The starting design is a 94-residue minibinder modelled against azurin, a bacterial copper protein.

Azurin sequence: MQYDNNELTAPATCKEITVTLHHTGKLAKEAMGHNWVLVNTPDVAAVANAGMAAGLASNYVAAGDKRVLAATKVVGGGESTSVTFSTAALKKGGSYAYLCTFPGHYALMHGTFKFE

Starting binder sequence: MKKIEIIVDDSDFPYSLERLKPGVLRLTIRRSSAFKSERGFLEFLKEALEEIVKYFKPKKVEIVVEDEKDEELREAKRVMKRRLRKLMRKYSNQ

The binder's first strand pairs with azurin's backbone from Glu16 to Thr24, resting its Ile4, Ile6 and Val8 on largely hydrophobic residues. Its first helix lies against azurin's loop from Phe102 to Leu108 and reaches target Met52. All structures and outcomes here are computed rather than measured, with each variant judged by a model's assessment of its interface.

## Variant 1: positions 7 and 48

Changing isoleucine 7 to threonine and alanine 48 to glycine ranks lower than the starting design. Binder Thr7 keeps its backbone hydrogen bonds to target Asp4, but Gly48 loses contact with target Gly104. Glycine may also loosen the helix, although the two substitutions cannot be judged separately.

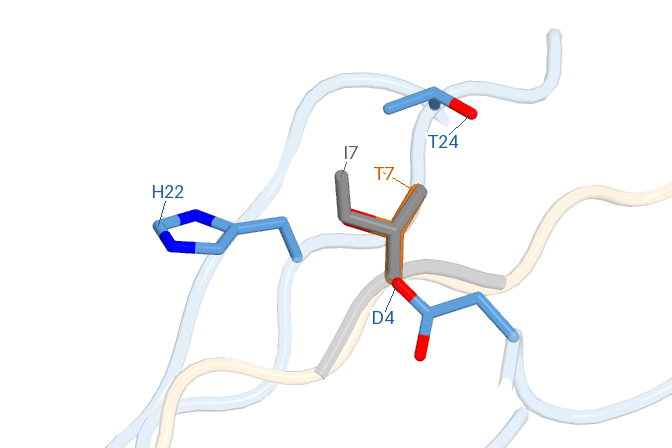
Isoleucine 7 to threonine, with the old side chain gray, the new one orange, and target Asp4, His22 and Thr24 blue. These views use one predicted model apiece and draw its polar contacts as dashes; the text counts only contacts that most of the models share.

## Variant 2: position 48

Alanine 48 to histidine is predicted to be deleterious. This position no longer touches target Gly104, and binder Glu51 loses its hydrogen bond to that glycine's backbone. The ring is probably too bulky where the helix approaches azurin so closely.

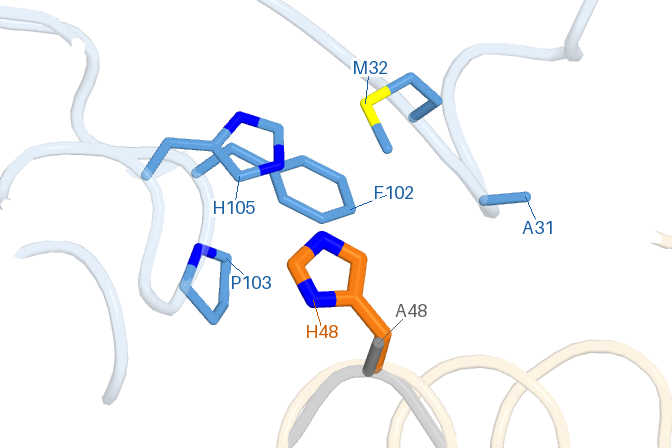
Alanine 48 to histidine, with the old binder overlaid on the new pose, near target Ala31, Met32, Phe102, Pro103 and His105.

## Variant 3: position 25

Leucine 25 to phenylalanine ranks higher and becomes the best design so far. Neither side chain, on the binder's third strand, makes lasting contact with azurin, but binder Phe13 now reaches target Met109. The effect may be indirect, through packing within the binder.

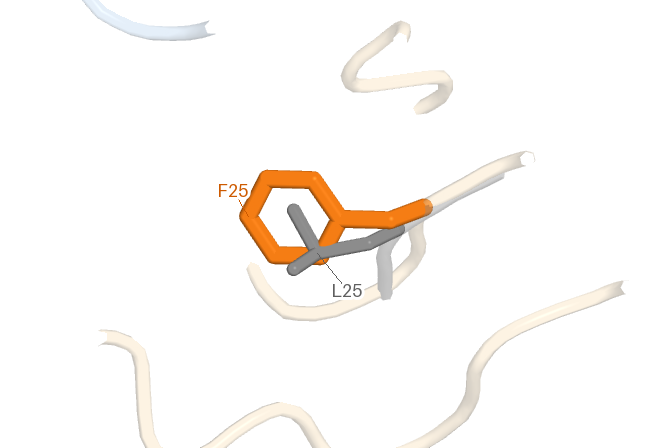
Leucine 25 to phenylalanine, with no target residue near enough to show.

## Variant 4: position 51

Glutamate 51 to glutamine is predicted to destabilize the complex greatly and is set aside. In the binder's helix, glutamate lies against target Met52, Pro103 and Gly104 and hydrogen-bonds to the glycine's backbone. Here glutamine retains only the Met52 contact, so a lost hold on the loop plausibly explains the drop.

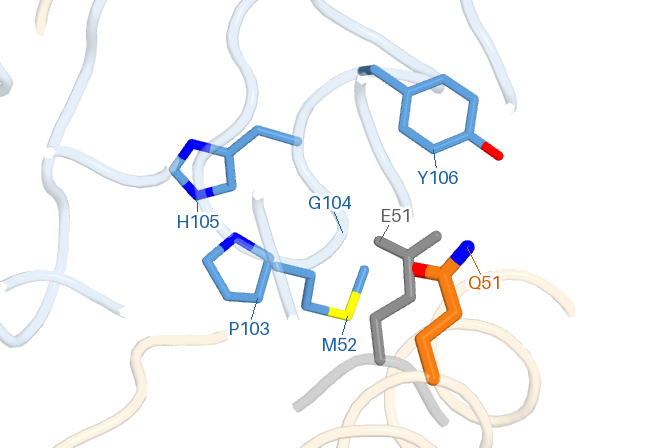
Glutamate 51 to glutamine beside target Met52, Pro103, Gly104, His105 and Tyr106.

## Variant 5: positions 1 and 6

With methionine 1 to leucine and isoleucine 6 to leucine, the design ranks far lower. Binder Leu1 adds a contact with target Ile17. Binder Leu6 keeps the strand pairing and still touches target Trp36, but trades azurin's Tyr3, Val19 and Leu21 for Leu8. Isoleucine's branching may fit this surface better, though either substitution could be responsible.

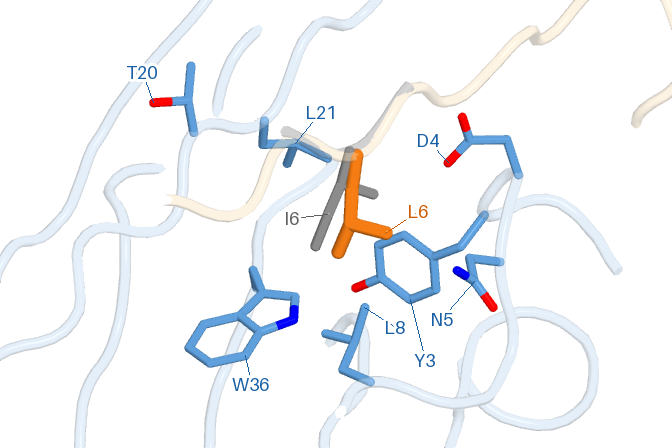
Isoleucine 6 to leucine among target Tyr3, Leu8, Thr20, Leu21 and Trp36.

## Variant 6: positions 1 and 4

Methionine 1 to tyrosine together with isoleucine 4 to threonine is predicted to be strongly deleterious. Binder Tyr1 still meets target Glu16, while Thr4 keeps its backbone pairing and contact with target Leu8 but loses target Val19. A smaller, polar side chain probably covers this hydrophobic spot poorly, but its effect is not isolated.

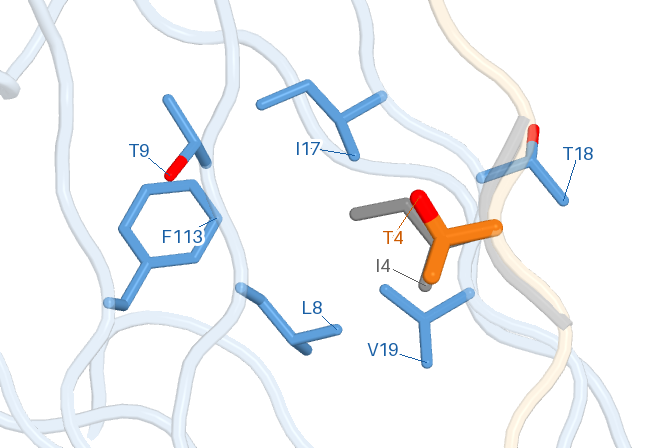
Isoleucine 4 to threonine near target Leu8, Thr18, Val19 and Phe113.

## Variant 7: position 56

Phenylalanine 56 to tryptophan ranks far below the best design so far. From the binder's helix, phenylalanine rests on target Phe102 and Pro103, whereas tryptophan leaves both and only grazes target Tyr60. The double ring appears too large for the site.

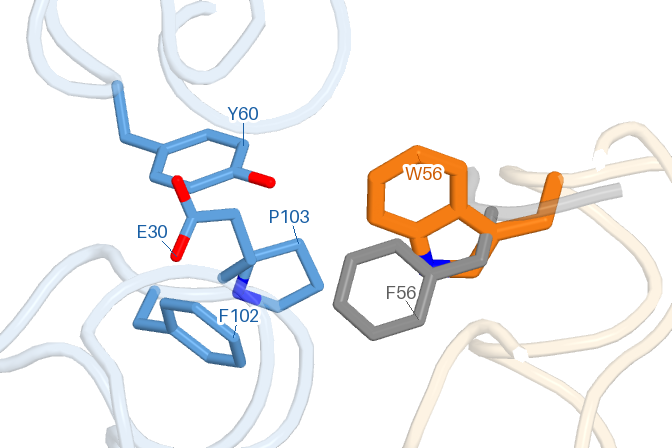
Phenylalanine 56 to tryptophan with target Glu30, Tyr60, Phe102 and Pro103.

## Variant 8: positions 19 and 51

Arginine 19 to leucine combined with glutamate 51 to glutamine is predicted to be beneficial, and both join Phe25 in the best design so far. On the binder's second strand, position 19 loses its charge and still only brushes azurin, while nearby Leu17 gains contact with target Ala31. This time binder Gln51 preserves glutamate's contacts, including the hydrogen bond to target Gly104. Since glutamine alone ranks far lower, its effect seems to depend on context; Leu19 is not tested alone.

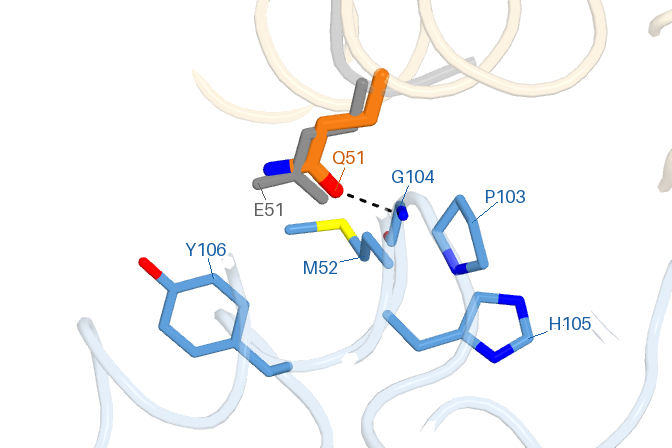
Glutamate 51 to glutamine with target Met52, Pro103, Gly104, His105 and Tyr106.

## Variant 9: position 56

Phenylalanine 56 to methionine is predicted to stabilize the complex greatly and is carried forward. Methionine touches the same target residues, Phe102 and Pro103, and binder Phe25 now reaches target Ala31. A slimmer, flexible hydrophobic chain may let the binder settle more comfortably than an aromatic ring does.

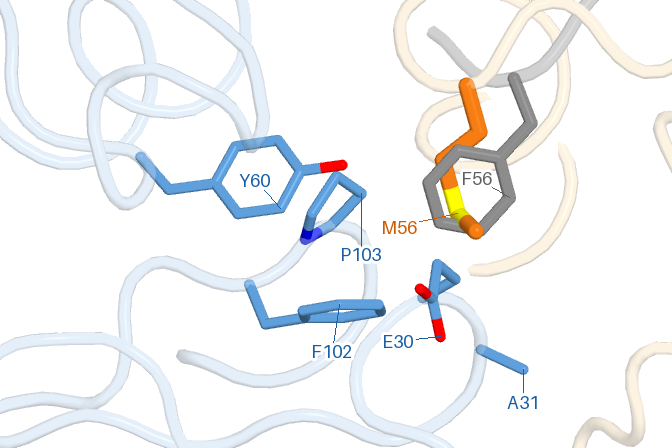
Phenylalanine 56 to methionine near target Glu30, Ala31, Tyr60, Phe102 and Pro103.

## Variant 10: position 25

Phenylalanine 25 to histidine ranks far lower than the new best design. The contact with target Ala31 disappears, as do hydrogen bonds from binder Asp9 and Asp10 to target Gln2 and His34, although Asp9 gains one to His34. The more polar ring may disturb packing that positions the binder.

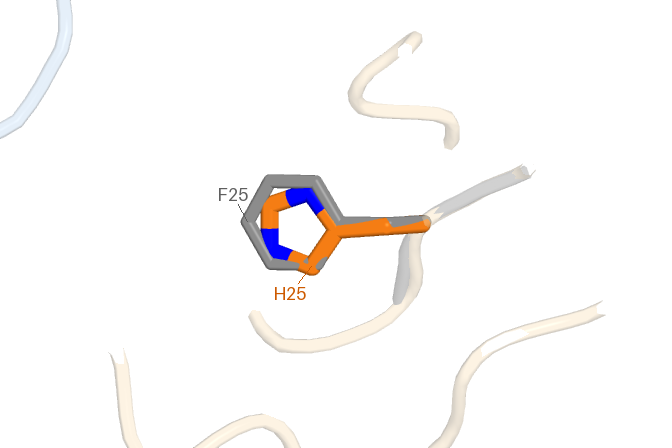
Phenylalanine 25 to histidine, with the old binder overlaid on the new pose and no target residue near enough to show.

## Variant 11: position 56

Methionine 56 to leucine is predicted to be roughly neutral, so methionine stays. Leucine keeps the contact with target Phe102 and gives up Pro103 at little apparent cost. Across the residues tried, moderate size and a nonaromatic shape seem to matter more than touching that proline.

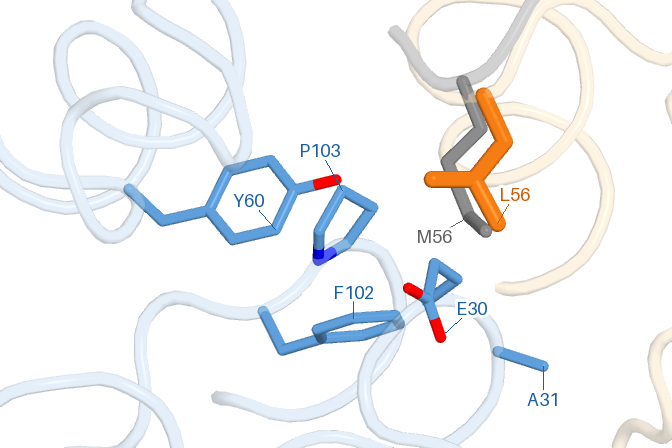
Methionine 56 to leucine near target Glu30, Ala31, Tyr60, Phe102 and Pro103.

## Variant 12: positions 19 and 55

Pairing leucine 19 to alanine with tyrosine 55 to histidine is predicted to be highly destabilizing. Binder Leu19 by now rests against target Glu30, which alanine scarcely reaches. Binder His55 stays on target Met52 and hydrogen-bonds to target Asn49, but loses azurin's Ala53 and Pro103. Reduced nonpolar packing at either position may outweigh the new bond.

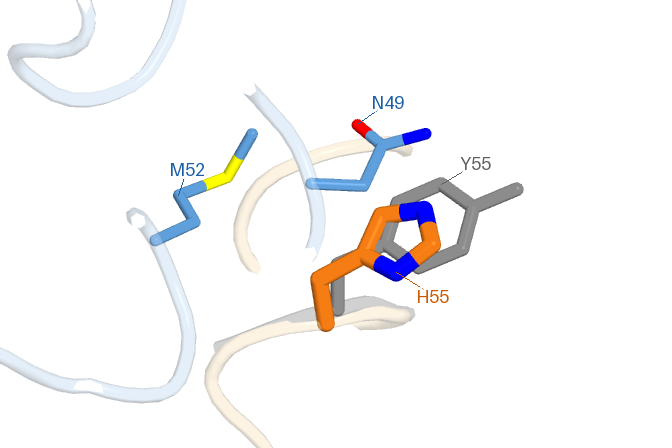
Tyrosine 55 to histidine, with the old binder overlaid on the new pose, beside target Asn49 and Met52.

## Variant 13: position 7

Isoleucine 7 to leucine leaves the ranking about level and is not kept. The backbone hydrogen bonds to target Asp4 persist, and leucine adds contacts with target His22 and Thr24. Extra contacts evidently need not improve a prediction.

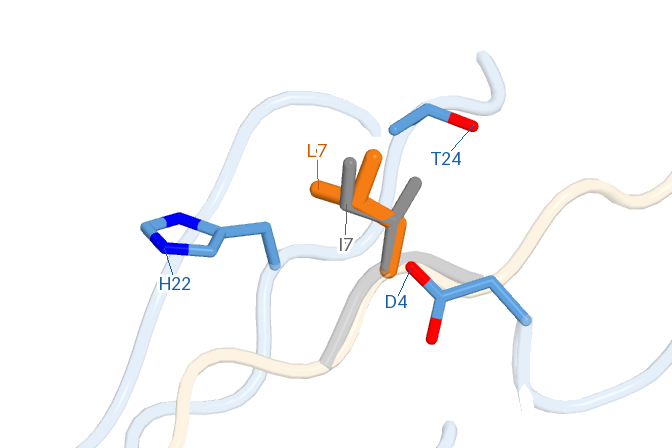
Isoleucine 7 to leucine beside target Asp4, His22 and Thr24.

## Variant 14: position 1

Methionine 1 to isoleucine ranks far lower. Contact with target Glu16 becomes marginal, and farther along the binder, Asp9 and Asp10 rearrange their hydrogen bonds as in variant 10. Methionine's unbranched reach may help, but the local change hardly explains so large a drop.

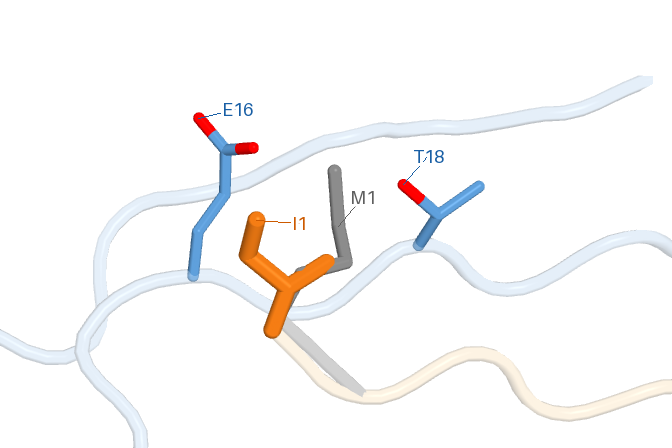
Methionine 1 to isoleucine near target Glu16 and Thr18.

## Variant 15: position 9

Aspartate 9 to serine, in a binder loop, is predicted to be deleterious. Serine keeps the backbone pairing with target Gln2 and adds a hydrogen bond to it. Elsewhere, binder Glu18 loses target Leu27 while binder Leu17 gains target Met32. These mixed changes offer no clear explanation.

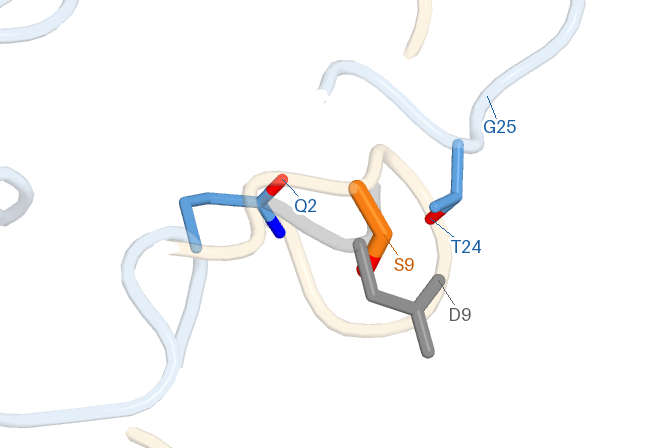
Aspartate 9 to serine with target Gln2, Thr24 and Gly25.

## Variant 16: position 55

For tyrosine 55 to methionine, the prediction is strong destabilization. Methionine holds target Met52 but loses Ala53 and Pro103, and binder Leu17, Glu18 and Phe25 also lose contacts with azurin. Tyrosine's broad ring probably bridges azurin's helix and loop in a way that neither methionine nor histidine can.

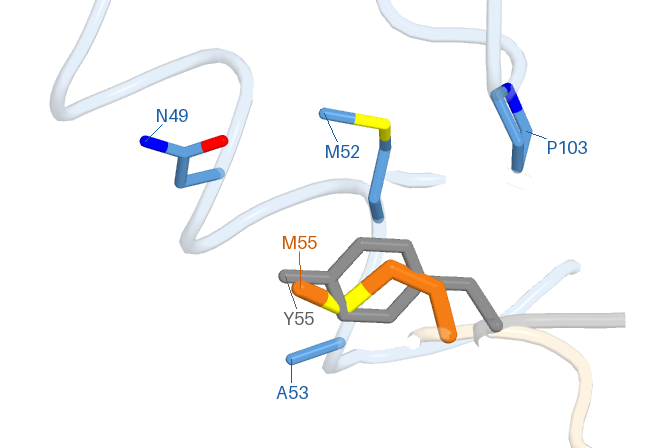
Tyrosine 55 to methionine near target Asn49, Met52, Ala53 and Pro103.

## The resulting design

The overall best is variant 9, which ranks far higher than the start. It carries arginine 19 to leucine, leucine 25 to phenylalanine, glutamate 51 to glutamine and phenylalanine 56 to methionine, and its interface is predicted with confidence.

Final binder sequence: MKKIEIIVDDSDFPYSLELLKPGVFRLTIRRSSAFKSERGFLEFLKEALEQIVKYMKPKKVEIVVEDEKDEELREAKRVMKRRLRKLMRKYSNQ

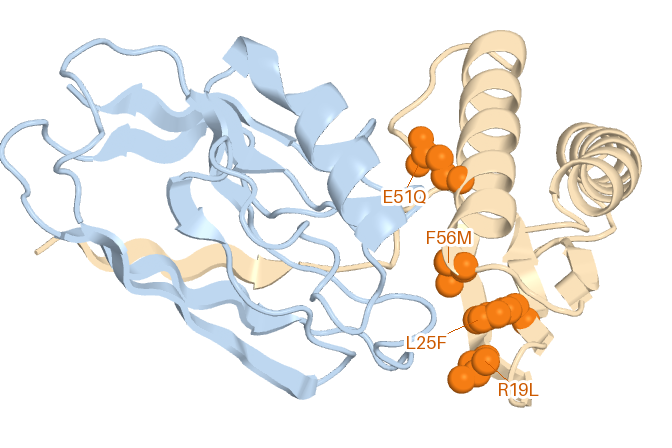
The final complex, with azurin pale blue, the binder pale orange and the substituted side chains as orange spheres.

Against azurin, the predictions favor a binder strand that pairs with the target's backbone and presents branched hydrophobic residues: Ile4, Ile6 and Val8. They favor keeping the flanking Met1 and Asp9, while position 7 accepts isoleucine or leucine. On the binder's helix, they favor a small alanine at 48, a polar residue at 51 that hydrogen-bonds to target Gly104, tyrosine at 55, and methionine or leucine at 56. Hydrophobic Phe25 appears to support the binder's fit, and Gln51 is favored only alongside Leu19.

The predictions argue against aromatic bulk at binder position 56, histidine at 25 or 48, and replacements at 55 that abandon target Ala53 and Pro103. Less certainly, because these come paired with other substitutions, they also discourage threonine at 4, leucine at 6 and glycine at 48.